# Mutating a minibinder against a GGDEF domain-containing protein

The target is a GGDEF domain-containing protein from Nitrospiraceae.

Target sequence: MYHEEAFRYLLASEAKRSVRSGYSFKVLLIYSIDKQGLIVHMDRDVVDTVVEALLRAVRETDYIGWYRQGHIVGAVLTVLGQDSEVEVSARIQQRLMDMIRTEVSAEKNSHLQVRICQQHELEGIE

Starting minibinder: GREVTYDLRFDKPPPAVKDDLDALRMILLHAIADFAEDQKDFKGWPDDSDFRSTKEPTRDGDIVTAEKELAGKRYRGTLDLAARTAIVRELN

Modelled complex:
């Protein structure tokens, strides 16, 4: 799992690759919210469970790190030779949600948010 | 085999990347994937098993080397941090 600075650097590199190759990529964001809907610090045990689930869901060319240190876990879902990003995104999202539902307690699961974004959508999360 | 030199065109890697062998391996893996895609050696969304066999990268100063097998072909990526380049070579 990459530190925020390394994750952000690799994400920027993937964006440049995407422009050059003409393929797009997705960013998966996972974070906890409080009852007011504000993003809060993730508990260590929740982070460990989420990262383990992600490692089982992503490819070797995908990478996992902090989008915001301690608060937002991110995964970059790379596209290599893909023609259908919609089907790939739906498959990964479904697999990930099933794994998280199984491995995170129901109480903590109710506060956990999982989003799949394109790069241009990330500005709304900050 | 064939080889290609990639100009990585990225900002100077911060310490969090330069000092992280896994981050440098990821950069090389993406360069290898780009090479394989350009050679049409890679197609579709690969099975995770096709991507699980990665040798540990080696580092000597500014030079980082990793090898990867994709779709039955073997590749070597060599990253030069000083030049900000990667050389990818097919090993068959």
């Amino acid at each position: 799992m990459y530190h925020e600075e390394a994750f952000r650097y690799l994400l920027a590199s993937e964006a440049k690759r995407s422009v050059r190759s003409g393929y797009s990529f997705k960013v998966l964001l996972i974070y906890s919210i409080d009852k007011q809907g504000l993003i809060v610090h993730m508990d260590r045990d929740v982070v460990d469970t989420v990262v383990e689930a992600l490692l089982r869901a992503v490819r070797e060319t995908d990478y996992i790190g902090w989008y915001r240190q301690g608060h937002i876990v991110g995964a970059v879902l790379t596209v290599l030779g893909q023609d259908s990003e919609v089907e790939v995104s739906a498959r990964i999202q479904q697999r990930l949600m099933d794994m998280i539902r199984t491995e995170v307690s129901a109480e903590k699961n109710s506060h956990l948010q999982v989003r799949i974004c394109q790069q241009h959508e990330l500005e709304g999360i900050e | 085999g064939r080889e290609v030199t990639y100009d990585l065109r990225f900002d100077k890697p911060p310490p969090a990347v330069k000092d992280d062998l896994d981050a440098l391996r990821m950069i090389l893996l993406h360069a290898i994937a780009d090479f394989a895609e350009d050679q049409k050696d890679f197609k579709g969304w690969p099975d995770d098993s096709d991507f699980r066999s990665t040798k540990e990268p080696t580092r000597d100063g500014d030079i980082v080397t990793a090898e990867k097998e994709l779709a039955g072909k073997r590749y070597r990526g060599t990253l030069d941090l000083a030049a900000r380049t990667a050389i990818v070579r097919e090993l068959n």

All structures and binding outcomes described here are computed, not measured.

## Trial 1: P13->L and D34->A

Together, P13->L and D34->A are predicted to destabilize the complex greatly, so the starting design remains the baseline, the best design so far. Binder loop residue P13 rests against target Y9, while D34, on helix 2, forms a salt bridge with target R17. Alanine cannot keep that bridge, but the variant has no reliable placement on the target, and neither mutation can be blamed alone.

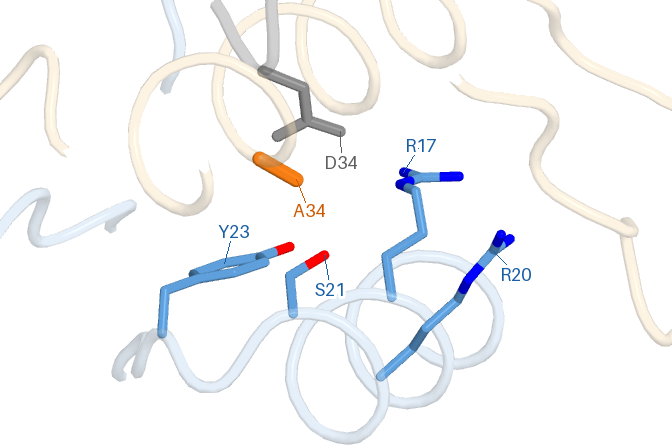
D34->A near target R17, R20, S21 and Y23, with the old side chain gray, the new one orange and target residues blue. Throughout, dashed lines are the polar contacts of just the one model drawn; a bond that most other predictions lack is treated as absent in the text.

## Trial 2: D34->A, E37->F and F42->Y

The variant with D34->A, E37->F and F42->Y scores far below the baseline and is dropped. Binder E37 only grazes target G81, and loop residue F42 has no consistent partner. Losing the charge that pairs with target R17 is a plausible cause, although no dependable complex emerges to support this.

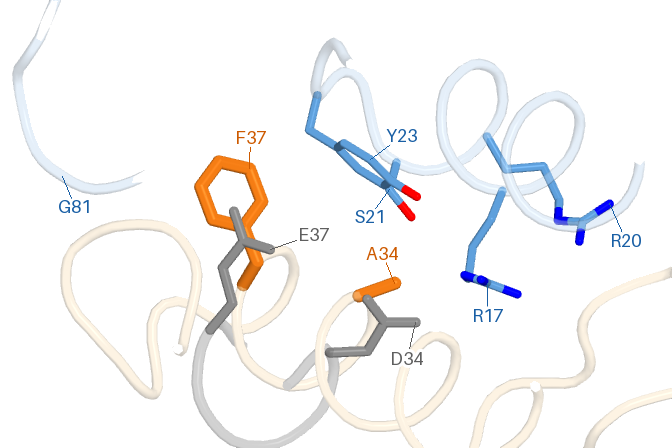
D34->A and E37->F beside target R17, R20, Y23 and G81.

## Trial 3: H30->Y

H30->Y alone gives a far poorer predicted binder, so histidine stays. From helix 2, H30 hydrogen-bonds to target E14 and the T61 backbone, nestling among target T61, Y63 and T78. The variant's binding mode is unresolved, but tyrosine is probably too long to reproduce that fit.

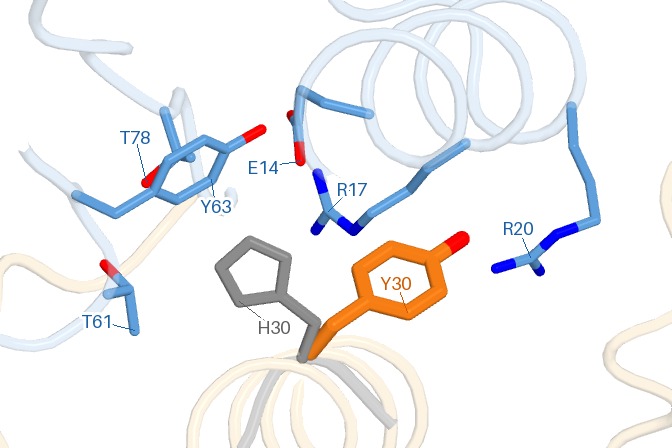
H30->Y overlaid on the baseline pose, among target E14, T61, Y63 and T78.

## Trial 4: P13->L, D34->A and W45->Y

Combining P13->L, D34->A and W45->Y is expected to reduce affinity sharply, and the baseline stands. Binder loop residue W45 spreads across target R59, T78, Q82, V88 and I92. Tyrosine offers less surface, but the other two mutations already leave the binder without a clear placement, so its own cost is unknown.

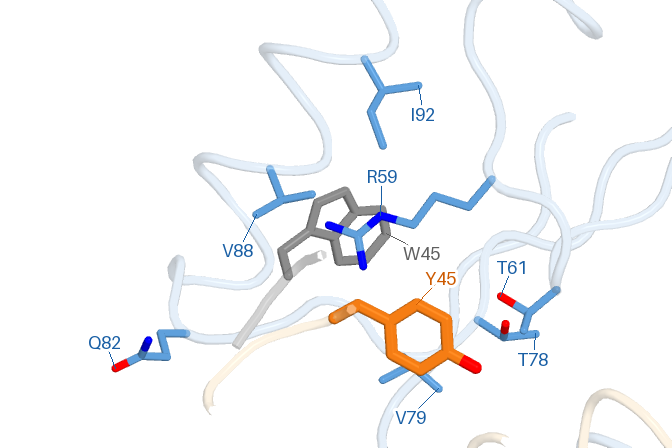
W45->Y with target R59, T78, Q82, V88 and I92.

## Trial 5: L29->F and F42->R

With L29->F and F42->R, the design scores far below the baseline and is set aside. L29, on binder helix 2, lies against target E60 and T61. A rigid ring might crowd them, or arginine at 42 might disturb the binder's own loop. The modelled complex is too uncertain to distinguish these explanations.

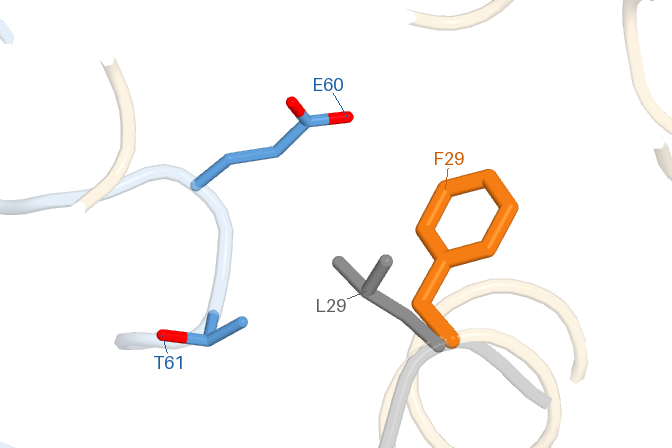
L29->F superimposed on the baseline pose, next to target E60 and T61.

## Trial 6: V17->G, E37->G and F51->A

V17->G, E37->G and F51->A are predicted to destabilize the complex severely and are not kept. Binder V17, on helix 1, touches target A6 and Y9, while F51, on strand 2, covers target E60 and T61. No convincing interface remains, perhaps because the mutations both remove nonpolar surface and put flexible glycines into two helices.

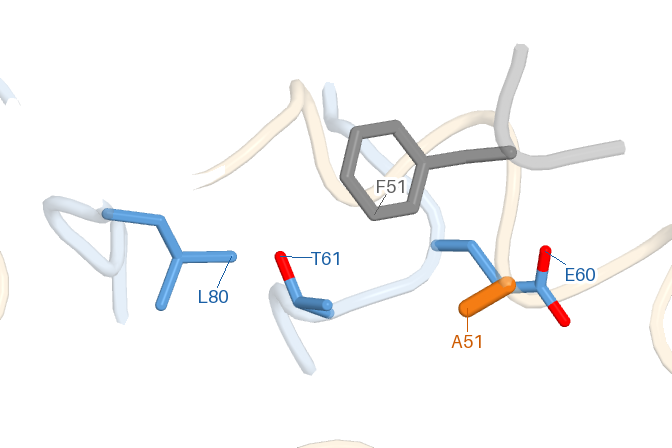
F51->A placed on the baseline pose, facing target E60 and T61.

## Trial 7: P14->I, E37->T and F51->H

A much poorer predicted binder results from P14->I, E37->T and F51->H, leaving the baseline unchanged. Binder P14 sits against target E5 and Y9. Replacing it may loosen its loop, and histidine at 51 would be a more polar cover for target E60 and T61. The new contacts cannot be assigned reliably.

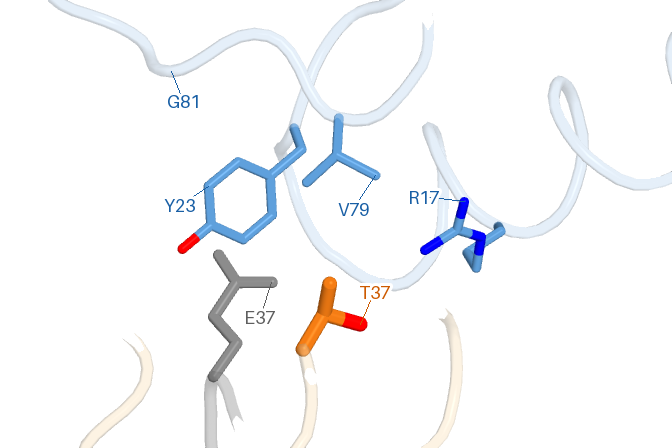
E37->T near target R17, Y23, V79 and G81.

## Trial 8: P13->D

On its own, P13->D is expected to reduce affinity greatly, and proline is retained. Its ring gives target Y9 a nonpolar partner and restrains the binder loop. Charged aspartate does neither well, which may explain why the variant finds no well-defined position.

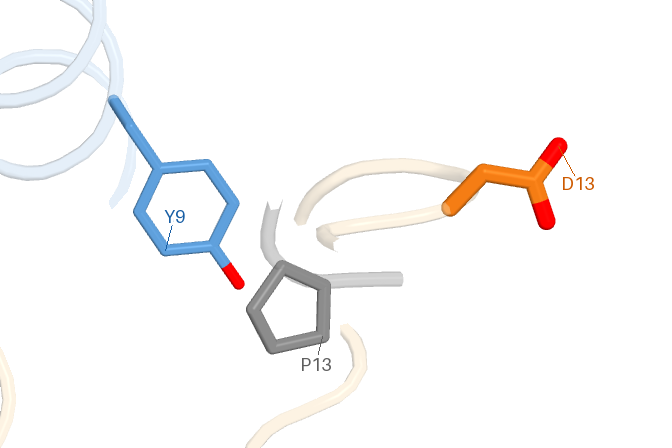
P13->D overlaid on the baseline pose beside target Y9.

## Trial 9: L29->P, E37->L and S53->Q

The combination of L29->P, E37->L and S53->Q scores far below the baseline and is discarded. Binder E37 and strand residue S53 have little contact to lose, whereas L29 meets target E60 and T61. Proline may also distort helix 2, making it the likeliest culprit, though there is no trustworthy complex to inspect.

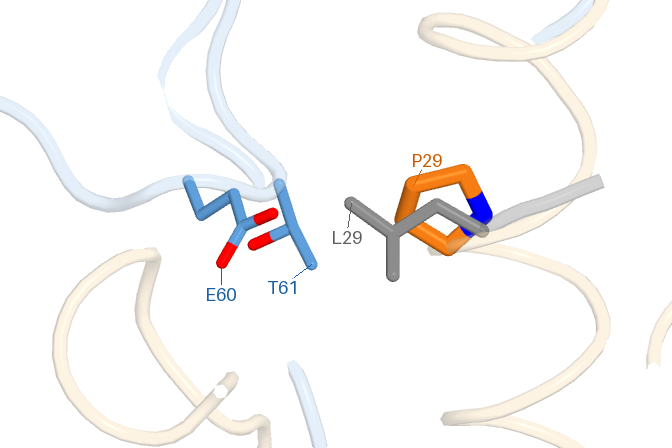
L29->P superimposed on the baseline pose, with target E60 and T61.

## Trial 10: E37->F

E37->F by itself is predicted to stabilize the complex, and this variant becomes the baseline. Where glutamate merely brushed target G81, phenylalanine lies against target Y23 and V79. Covering this hydrophobic patch apparently outweighs the loss of binder H30's hydrogen bond to target E14. The same mutation appears in trial 2, which suggests that its companions caused the drop there.

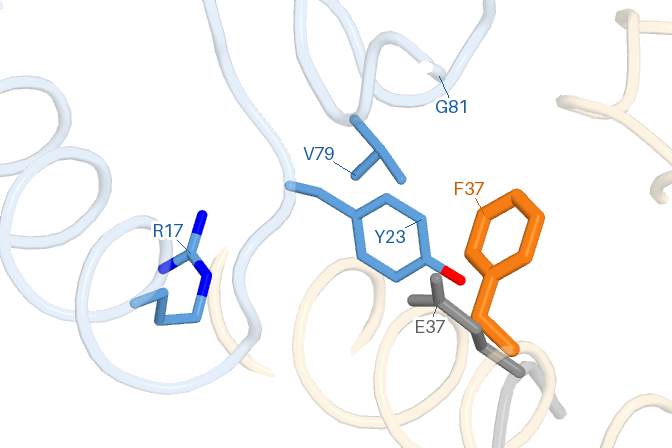
E37->F among target R17, Y23, V79 and G81.

## Trial 11: D11->N

D11->N makes a far poorer predicted binder and is not carried forward. Binder loop residue D11 hydrogen-bonds to target Y9 through its backbone, which asparagine could also do, so that contact does not explain the result. The negative charge may matter near target K16 and R17, but the variant's placement is too doubtful to tell.

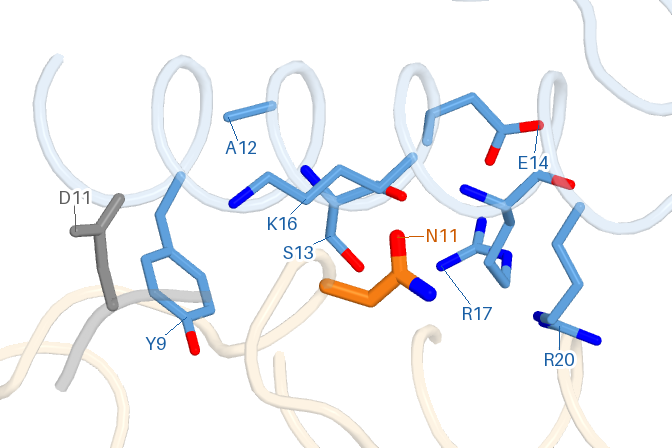
D11->N placed on the baseline pose, near target Y9, S13, K16 and R17.

## Trial 12: F10->M, D22->E and F37->V

F10->M, D22->E and F37->V together are expected to enhance affinity, and all three enter the baseline. In the binder loop, F10 touched target Y9 and K16, and flexible methionine reaches target A12 and S13 as well. On helix 2, E22 loses the hydrogen bonds D22 made to target Y2, and V37 gives up target Y23 and V79. Methionine thus seems the likeliest source of the gain, although no variant isolates it.

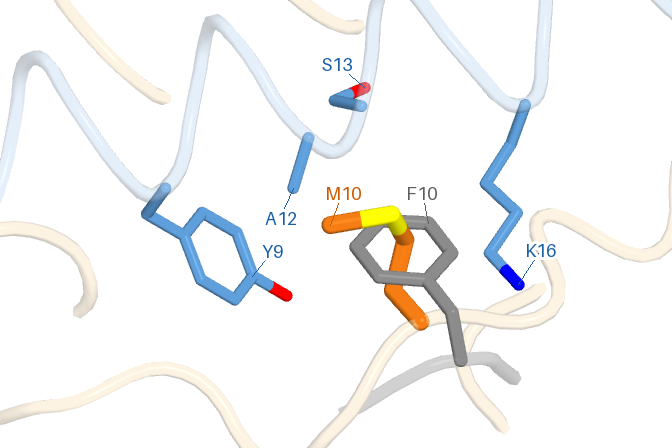
F10->M alongside target Y9, A12, S13 and K16.

## Trial 13: A23->I

A23->I scores below the baseline, so alanine stays. On binder helix 2, A23 touches target Y2, and isoleucine adds target L10. Elsewhere, binder R9 gains a backbone hydrogen bond and D11 a salt bridge, both to target K16. However, binder M10 loses target A12 and K16, and binder Y6 loses target R20. The added bulk may shift the interface unfavorably.

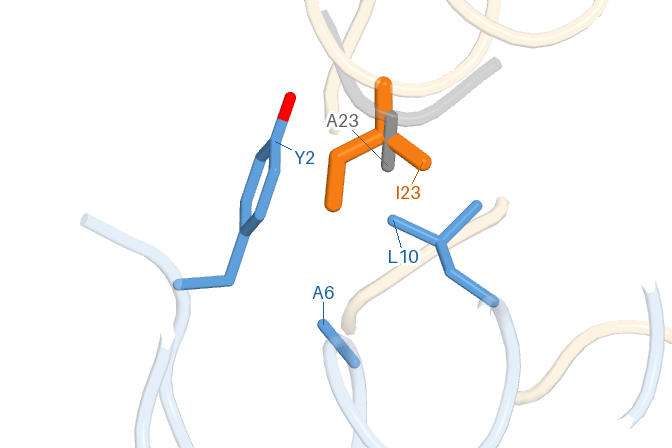
A23->I with target Y2, A6 and L10.

## Trial 14: M26->R and L29->R

M26->R and L29->R are predicted to destabilize the complex heavily, and neither is kept. On binder helix 2, M26 contacts target T61 and Y63, and L29 contacts target E60 and T61. Although arginine could in principle pair with that glutamate, no credible binding mode appears. Burying two charges here probably costs too much.

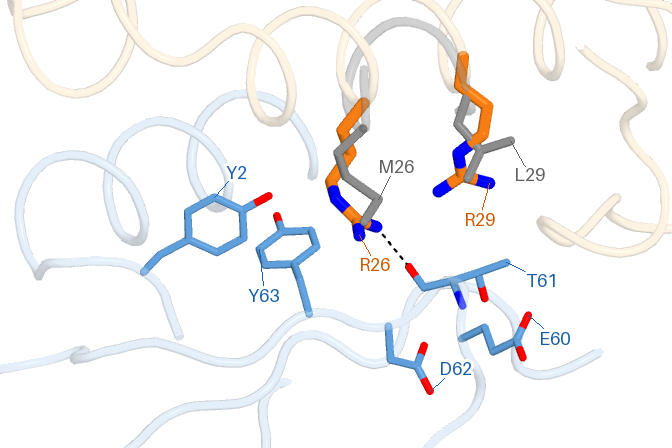
M26->R and L29->R near target Y2, E60, T61, D62 and Y63.

## Trial 15: A23->L

A23->L is expected to reduce affinity steeply, and the baseline holds. Leucine extends beyond alanine's partner, target Y2, to target A6 and L10, while binder M10 again loses target A12 and K16. As with isoleucine, more local contact accompanies a poorer prediction, suggesting that a small residue here lets the rest of the binder seat properly.

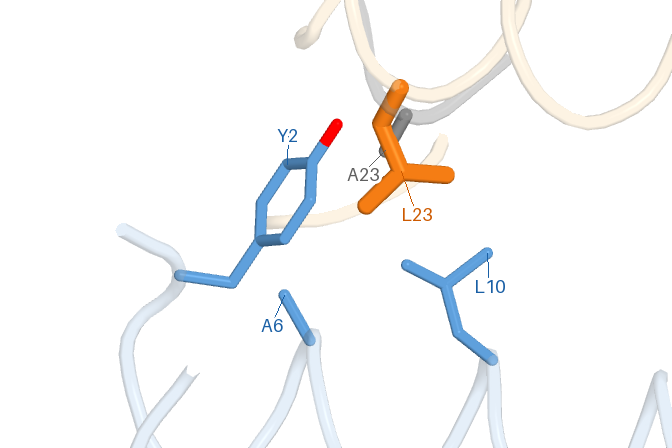
A23->L facing target Y2, A6 and L10.

## Trial 16: L21->K, H30->N and D34->A

The variant carrying L21->K, H30->N and D34->A is a much poorer predicted binder and is dropped. On binder helix 2, L21 has no regular partner, but H30 meets target R17, T61 and Y63, and D34 now forms salt bridges with target R17 and R20. Shortening H30 and neutralizing D34 plausibly dismantles this cluster, though the new arrangement is unresolved.

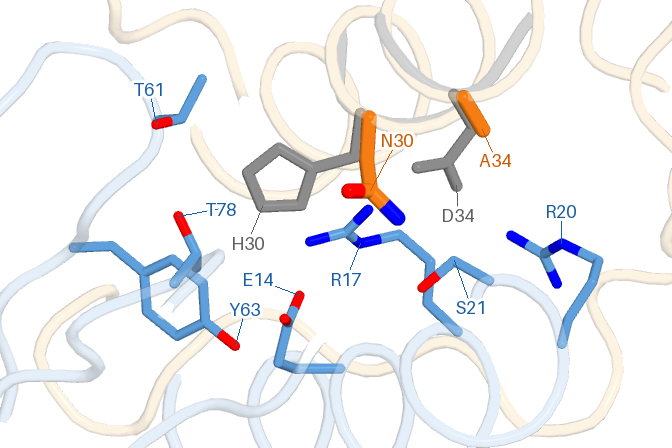
H30->N and D34->A overlaid on the baseline pose, with target R17, R20, T61 and Y63.

## Trial 17: V17->I

V17->I scores below the baseline, and valine is retained. Isoleucine keeps valine's contacts with target A6 and Y9 and adds target L10. Yet binder M10 loses target A12 and K16, and binder D48 loses its hydrogen bond to the target E60 backbone. Even one extra carbon on helix 1 may nudge the binder out of position.

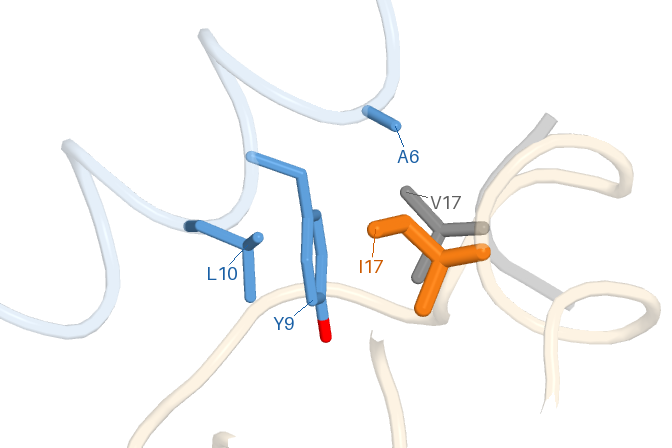
V17->I beside target A6, Y9 and L10.

## Trial 18: A33->V and V37->F

A33->V with V37->F is predicted to stabilize the complex, and both join the baseline. Neither helix 2 position held a steady contact just before. Now V33 grazes target T61, F37 regains target Y23 and V79, and the backbone of binder E22 hydrogen-bonds to target Y2. Trial 10 points to phenylalanine as a contributor, but the two effects are not separated here.

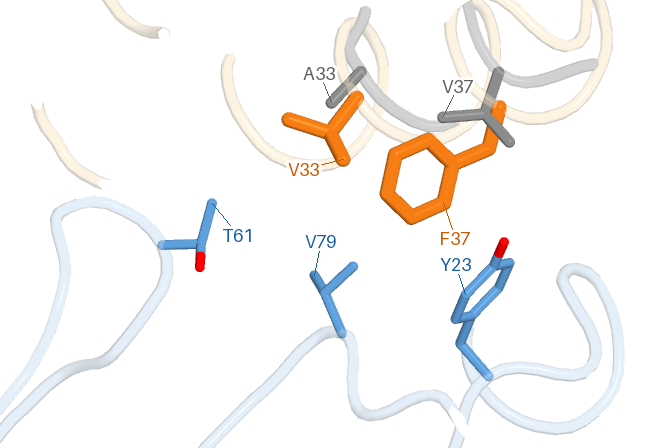
A33->V and V37->F with target Y23, T61 and V79.

## The resulting design

The design from trial 18 is the best overall and scores far above the start. It carries F10->M, D22->E, A33->V and E37->F.

Final sequence: GREVTYDLRMDKPPPAVKDDLEALRMILLHAIVDFAFDQKDFKGWPDDSDFRSTKEPTRDGDIVTAEKELAGKRYRGTLDLAARTAIVRELN

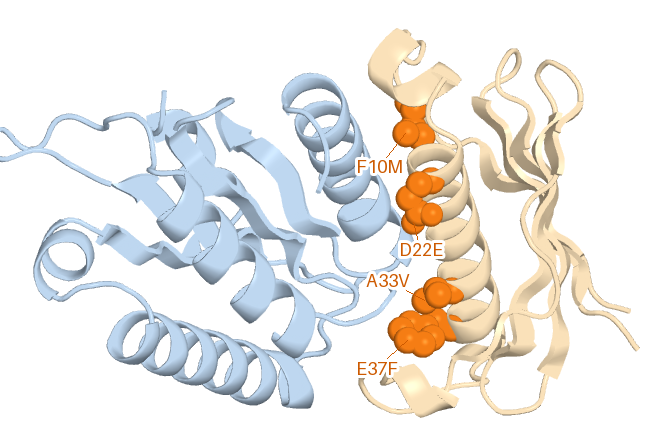
The whole final complex, with the target pale blue, the binder pale orange and side chains that differ from the start as orange spheres.

## What the predictions favor

Along the target helix bearing Y9, the predictions favor closely fitting nonpolar binder residues: M10, P13, P14 and V17. Aspartate is preferred to asparagine at binder position 11.

On binder helix 2, they favor a small A23, nonpolar M26 and L29 over target T61, and H30 bonded to that threonine's backbone. An acidic D34 pairs with target R17 and R20, and an aromatic F37 covers target Y23 and V79. Further along the binder, aromatic W45 lies against target R59, V79 and V88, while F51 and the basic R25 and K68 surround target E60.

Single mutations support the choices at binder positions 11, 13, 17, 23, 30 and 37; the others rest on combined mutations or modelled contacts. The predictions argue against extra bulk at 17, 23 or 30, aspartate at 13 and asparagine at 11. Less directly, they also disfavor removing the acid at 34, placing arginines at 26 and 29, and putting glycine or proline into the contacting helices.